# A nanobody against a DUF2283 protein

The target is a bacterial DUF2283 domain-containing protein.

Target sequence: MKVFYDNEVDAAYIKFSNKKPSQVLELSDGFNVDVNEKKEIIGLEILDASKRIPLDSLFNWAIDKKQFITKRKSA

Starting nanobody, numbered sequentially along the chain: EVQLVESGGGLVQAGGSLRLFCAASGFTISDDDFAWLRQAPGKRREWVALISSSGSTQYADSVKDRFTISRDNAKNTVSLQMNSLKPEDTAIYFCARYTKPNFELWGQGTQVTVSS

Computed backbone of the complex, before any changes:
Amino acid sequence: MKVFYDNEVDAAYIKFSNKKPSQVLELSDGFNVDVNEKKEIIGLEILDASKRIPLDSLFNWAIDKKQFITKRKSA
Amino acid sequence: EVQLVESGGGLVQAGGSLRLFCAASGFTISDDDFAWLRQAPGKRREWVALISSSGSTQYADSVKDRFTISRDNAKNTVSLQMNSLKPEDTAIYFCARYTKPNFELWGQGTQVTVSS
């Protein structure tokens, strides 16, 4: 999972997969989910991000060491 | 060589209308997403409107129902129709290609000034 934030335009993207999206699920204006043909989540798009979420929440995350350490080592 | 150029800005009275144009050169827009953003004095750029390659549109709350983004793939342009303009719409307006997660190919912008 990669988190992108562009502080010049206040836009965030949470990327879950390097696969190319085939569809966009529009939850609301400026809040979209990219999916592939199998409906797997590719990414989450948030425009006007500071108006929609506390930005600290985007950059503060906790890892369960058992689960996430094992998954990250398989890169 | 590959660029976007904005035009159509100017001075307008509150309640008036303007149409902005974004002309692409060096590439064909048909497969790309585009956005309009604006920057008021002393503020960051803010997203205004987004149009996908399929023609789907989204708008910031502050301009919804007043602004319309559109594209003309044959003329290789993206445009922004701005109606019911307010003084708070005063800003430099930028067009950008949106290749998630990046905004790219920024033009130099076109000034829109709305007077009371």
């Amino acid at each position: 999972m990669k988190v992108f934030y562009d502080n010049e335009v206040d836009a965030a993207y949470i990327k879950f997969s390097n696969k190319k999206p085939s569809q966009v699920l529009e939850l609301s204006d400026g809040f979209n989910v990219d999916v592939n043909e199998k409906k797997e989540i590719i990414g989450l798009e948030i425009l006007d991000a500071s108006k929609r979420i506390p930005l600290d929440s985007l950059f503060n995350w906790a890892i369960d060491k058992k689960q996430f350490i094992t998954k990250r080592k398989s890169a | 060589e590959v660029q976007l150029v904005e035009s159509g800005g100017g001075l307008v009275q509150a309640g008036g209308s303007l149409r902005l144009f974004c002309a692409a050169s060096g590439f064909t827009i048909s497969d790309d997403d585009f956005a309009w953003l604006r920057q008021a004095p002393g503020k960051r750029r803010e997203w205004v409107a987004l149009i996908s390659s399929s023609g789907s549109t989204q708008y910031a709350d502050s301009v919804k129902d007043r602004f319309t983004i559109s594209r003309d793939n044959a003329k290789n342009t993206v445009s922004l129709q701005m109606n019911s303009l307010k003084p708070e719409d005063t800003a430099i307006y930028f067009c950008a290609r949106y290749t998630k997660p990046n905004f790219e190919l920024w033009g130099q912008g076109t000034q829109v000034t709305v007077s009371s």

All structures and binding effects described here are computed, not measured.

## CDR2 and CDR3

Round 1 makes the binder swaps S52Y and Q58W in CDR2. S52 has no steady contact, while Q58 lies against target D29 and hydrogen-bonds to N32 and the G30 backbone. Owing to these swaps, the predicted complex weakens. No reliable pose emerges, perhaps because the rings are too bulky for the original arrangement.

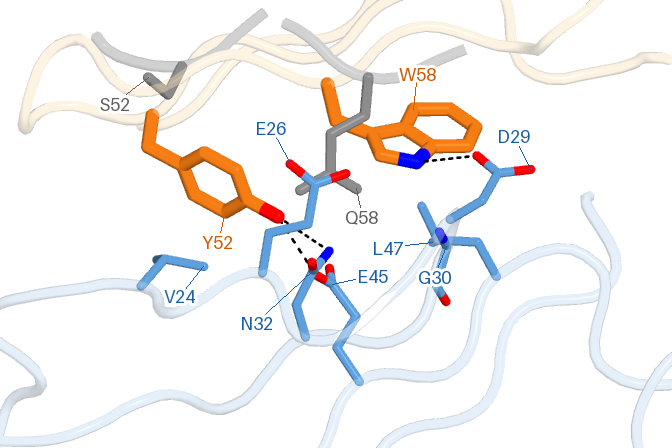
Q58W and S52Y near target D29, G30, N32 and E45, with old side chains gray, new ones orange and target residues blue. Dashes in these pictures mark polar contacts in a single prediction; only those that persist from model to model count as bonds in the text.

Round 2, again from the start, combines Q58W with I29V in CDR1 and S54V in CDR2, both at positions without steady contacts. The combination probably impairs binding. The pose is again uncertain, and losing Q58's hydrogen bonds is a plausible shared cost.

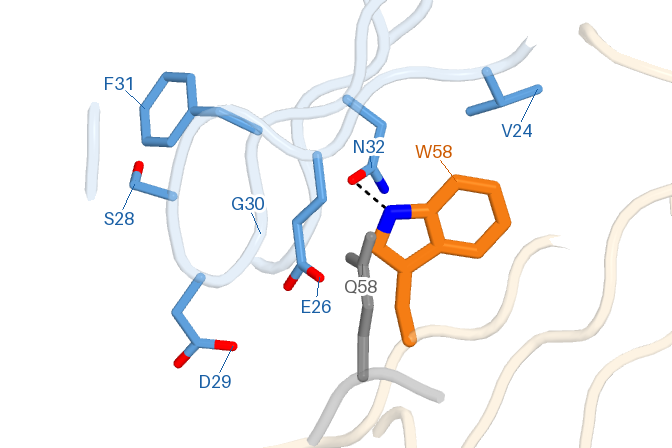
Q58W beside target D29, G30 and N32.

Round 3 tries K100Y and P101M in CDR3. K100 forms salt bridges with target D34 and E45, and both it and P101 rest on target Y13. With these swaps, the binder likely ranks below the starting design. It finds no dependable placement, possibly because the loop loses both a complementary charge and proline's rigidity.

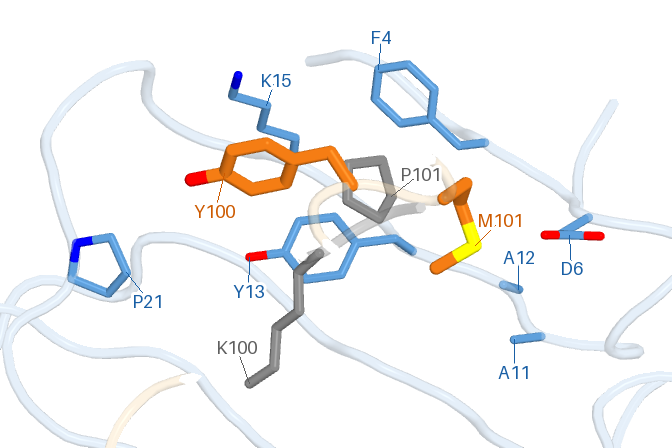
K100Y and P101M near target F4, A11 and Y13.

Round 4 unites S52Y, S54V and Q58W with N102H, at a CDR3 position lacking steady contact. In the models, this set appears to boost binding, and it becomes the best design so far.

The pose shifts. Y52 packs against target V24 and E45 and hydrogen-bonds to N32 and E45. V54 meets target S22 and V24, W58 hydrogen-bonds to D29 and covers G30 and L47, and H102 hydrogen-bonds to D6. Binder L50 reaches target L47, while binder E46 loses its salt bridge to target K51. The rings may need these companion swaps to settle into the new pose, but no swap is isolated.

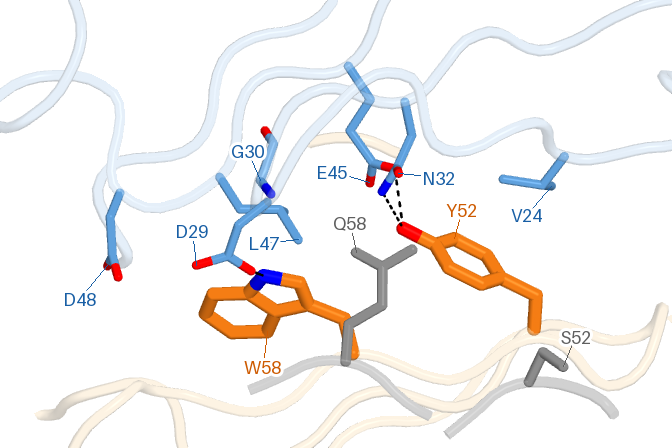
Q58W and S52Y among target V24, D29, N32, E45 and L47.

## CDR1

Round 5 adds I29V and D32Y, where neither old residue steadily touches the target. If the binder takes on both, its engagement will likely be enhanced, so they are carried forward. The new residues make no steady contact either, which leaves the gain unexplained by the interface.

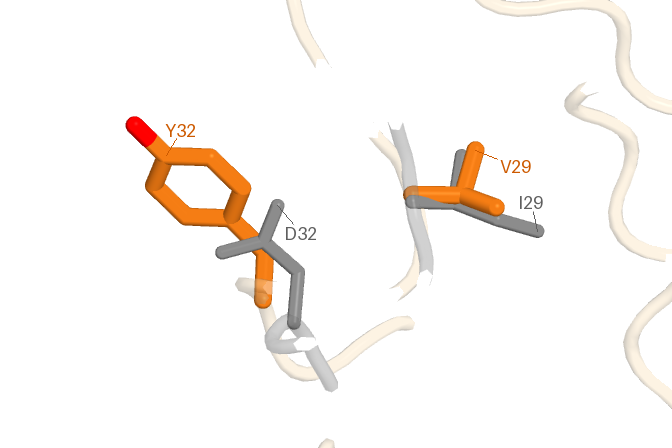
I29V and D32Y, with no target residue close enough to draw.

## The binder's contacts along the target's strands

Round 6 tries L50M and Y52N. L50 rests on target L47, and Y52 spans target V24, N32 and E45. Here predicted binding goes down sharply. No credible pose remains; asparagine can hydrogen-bond but presumably lacks tyrosine's reach and packing surface.

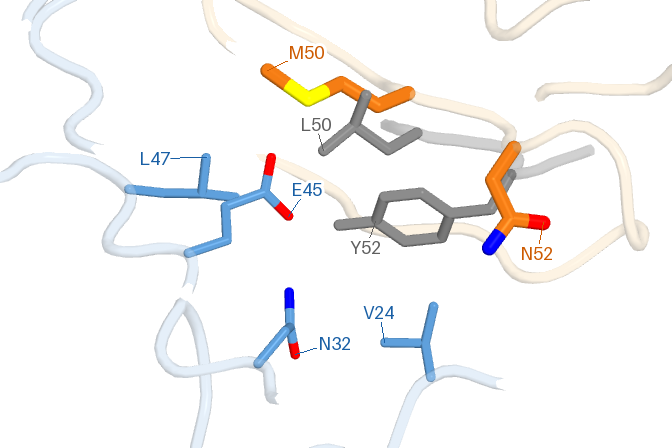
Y52N and L50M near target V24, N32, E45 and L47.

Round 7 pairs Y52Q with F103H, replacing that tyrosine and a CDR3 ring that sits on target V9. Owing to the pair, the modelled complex weakens greatly. Its geometry is unresolved. Glutamine offers no ring, and histidine may be too polar a partner for valine.

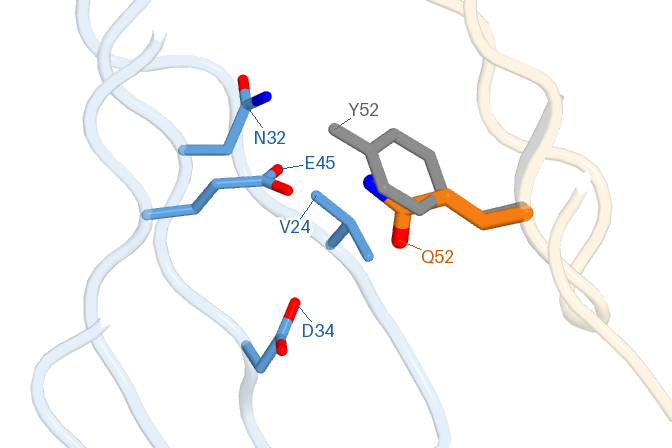
Y52Q near target V24, N32 and E45.

Round 8 makes S56M, P101N, H102N and F103I. S56 hydrogen-bonds to the target's V24 backbone, P101 nestles among target F4, Y5, A11, A12 and Y13, H102 binds D6, and F103 touches V9. Together the swaps probably impair binding severely. No pose is trustworthy, and I suspect asparagine suits proline's largely nonpolar niche poorly.

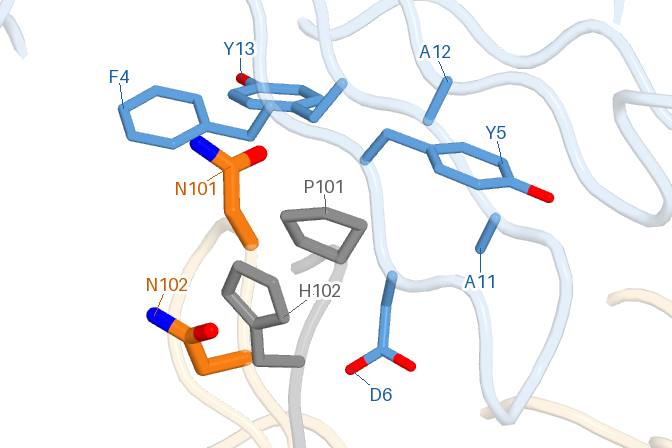
P101N and H102N, laid onto the earlier design's pose, near target F4, D6 and Y13.

Round 9 introduces Y52R, S56Y, W58K and H102K, replacing residues that hydrogen-bond to target N32 and E45, V24, D29 and D6, respectively. With these swaps, the binder likely ranks far below the best design so far. It has no settled placement. Positive charge seems unable to replace the rings' fit, even on this acidic surface.

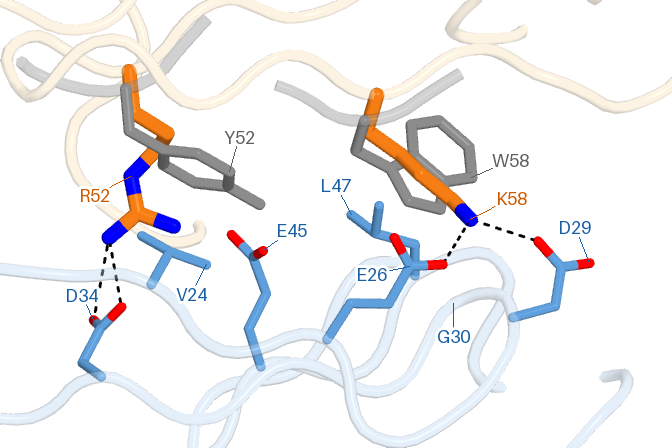
W58K and Y52R near target V24, E26, D29 and E45.

Round 10 tries Y52N, W58L and P101G, changing the residues that cover target V24, L47 and the patch around F4. In the models, the trio appears to compromise binding badly. The binder cannot be placed reliably. Every side chain shrinks, and glycine may also loosen CDR3.

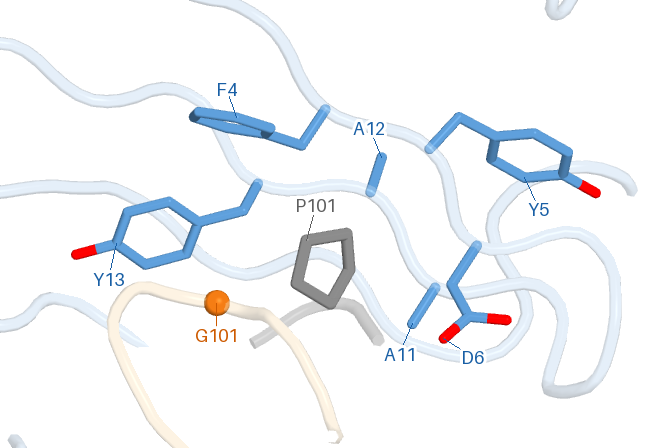
P101G beside target F4, Y5, A11 and Y13.

Round 11 makes L50I, Y52G and V54T. L50 touches target L47, Y52 spans V24 to E45, and V54 now lies against S22 and Q23. If the binder takes these on, its engagement will likely be heavily impaired. No convincing pose survives. Removing the tyrosine side chain is the most drastic change and the likeliest cause.

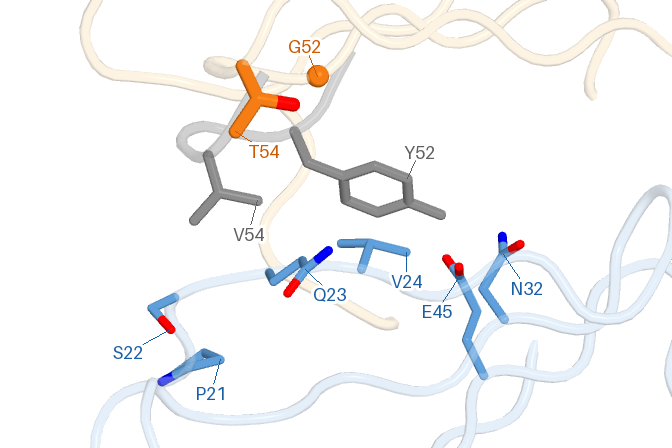
Y52G and V54T near target S22, Q23, V24 and E45.

Round 12 combines Y52H, S56G and F103L. Y52 and S56 both contact target V24, and F103 contacts V9. Predicted binding goes down, though less steeply, and the variant is set aside. H52 keeps target V24 and the hydrogen bond to E45 but loses N32. G56 loses contact, while L103 still meets V9. A smaller polar ring may partly stand in for tyrosine.

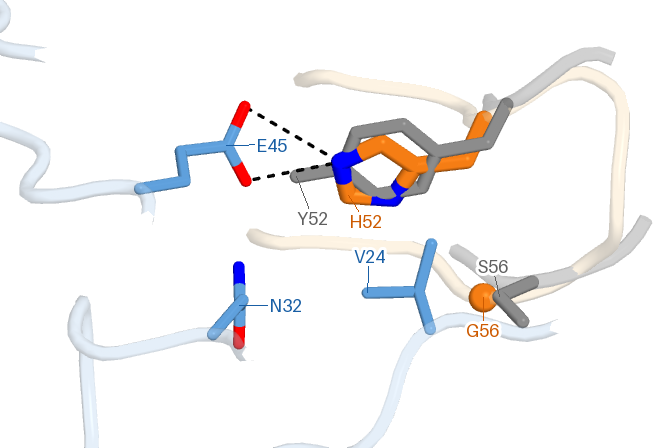
Y52H and S56G beside target V24, N32 and E45.

Round 13 tries S56V, W58G and H102E at residues that hydrogen-bond to the target's V24 backbone, D29 and D6, respectively. Owing to these swaps, the predicted complex weakens markedly. The pose is indeterminate. Glycine would leave target L47 less covered, and glutamate could repel D6.

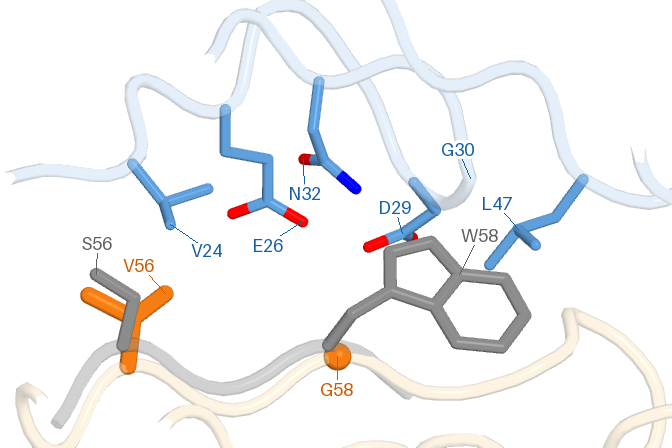
W58G and S56V near target V24, D29 and L47.

## CDR3 and its neighbors

Round 14 makes F34M in CDR1 with F103V and E104T in CDR3. Of the old residues, only F103 steadily touches the target, at V9. These swaps probably improve binding substantially, giving a new best design so far.

V103 still packs against target V9, while M34 and T104 make no steady contact. W58 moves its hydrogen bond from target D29 to E26, K100 packs against target E45, and binder K64 loses its salt bridge to D29. Removing a negative charge near an acidic target may help, as may subtle repacking, but the contacts do not clearly explain so large a gain.

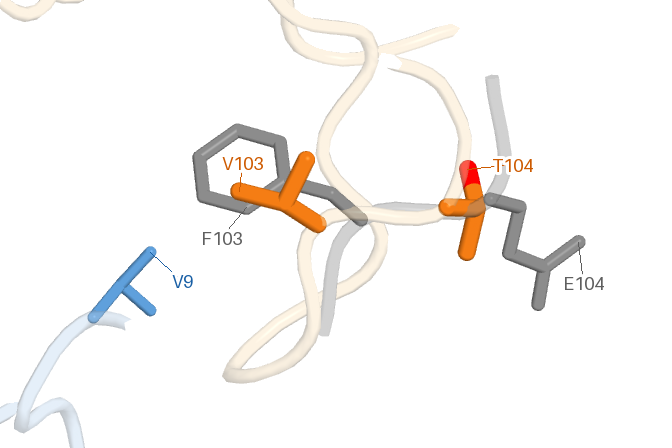
F103V and E104T with target V9.

Round 15 tries Y52V, Y98L and P101K. Both tyrosines hydrogen-bond to target E45, and P101 fills the niche by F4 and Y13. With these swaps, the binder likely ranks far below the best design so far. No firm pose appears, plausibly because E45 loses both hydroxyl partners and lysine fits the niche poorly.

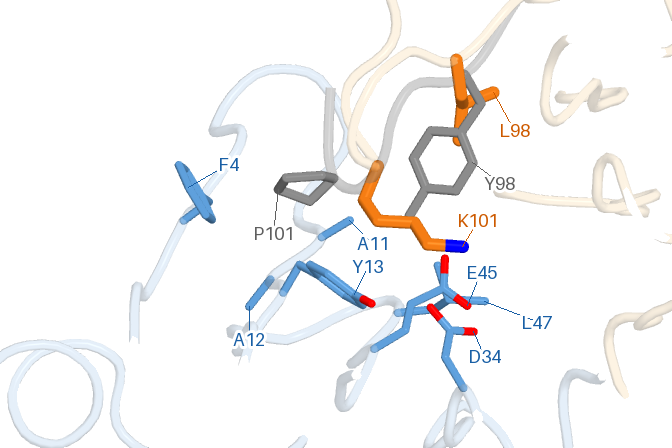
P101K and Y98L, laid onto the earlier design's pose, near target F4, Y13 and E45.

Round 16 makes L50F, Y98E and H102Y, whose old residues contact target L47, E45 and D6, respectively. In the models, the set appears to compromise binding severely. F50 still meets L47, and Y102 packs against target F4, Y5 and D6 without histidine's hydrogen bond. E98 sits close to target E45, against which Y52 no longer packs. Repulsion between the glutamates is the likeliest explanation.

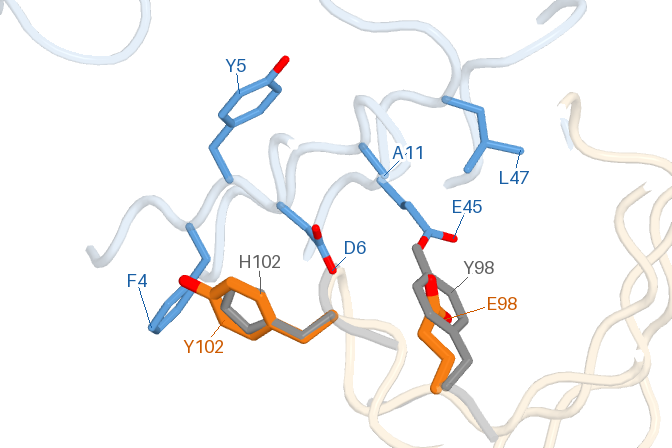
H102Y and Y98E near target F4, D6 and E45.

Round 17 tries L50M, W58D and K100Y. L50 and W58 share target L47, W58 also binds E26, and K100 forms a salt bridge with D34. If the binder takes these on, its engagement will likely be greatly impaired. There is no reliable pose. An acid added near E26 and a positive charge removed near D34 would both work against this surface.

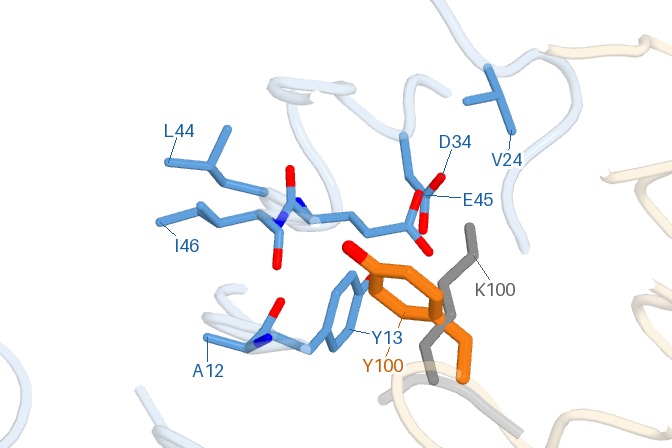
K100Y, laid onto the earlier design's pose, near target Y13, D34 and E45.

## The whole interface

The best design overall comes from round 14 and carries I29V, D32Y, F34M, S52Y, S54V, Q58W, N102H, F103V and E104T. It is predicted to bind far better than the start, with a confidently modelled interface.

Final sequence: EVQLVESGGGLVQAGGSLRLFCAASGFTVSDYDMAWLRQAPGKRREWVALIYSVGSTWYADSVKDRFTISRDNAKNTVSLQMNSLKPEDTAIYFCARYTKPHVTLWGQGTQVTVSS

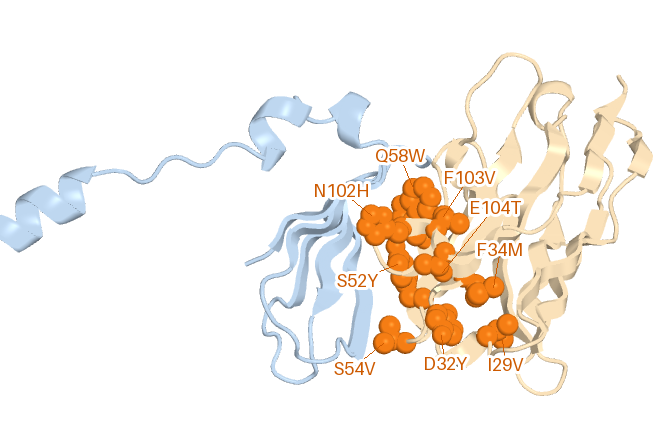
The final complex, with the target pale blue, the binder pale orange and side chains that differ from the start as orange spheres.

Every round changes several residues, so single-position preferences are inferences. The predictions favor rings that both pack and hydrogen-bond: binder Y52 and Y98 at target E45, W58 across E26 and L47, and H102 at D6. They also favor binder K100 opposite target D34, proline at 101 in the niche by F4 and Y13, and serine at 56 for the V24 backbone. Nonpolar packing completes the fit, with binder L50 on target L47, V54 by S22 and Q23, and V103 joining framework L37, W47 and W106 around target V9.

The predictions disfavor acids at binder 58, 98 or 102, trading the rings at 52 and 58 for small or flexible side chains, even positive ones, and replacing K100 or P101.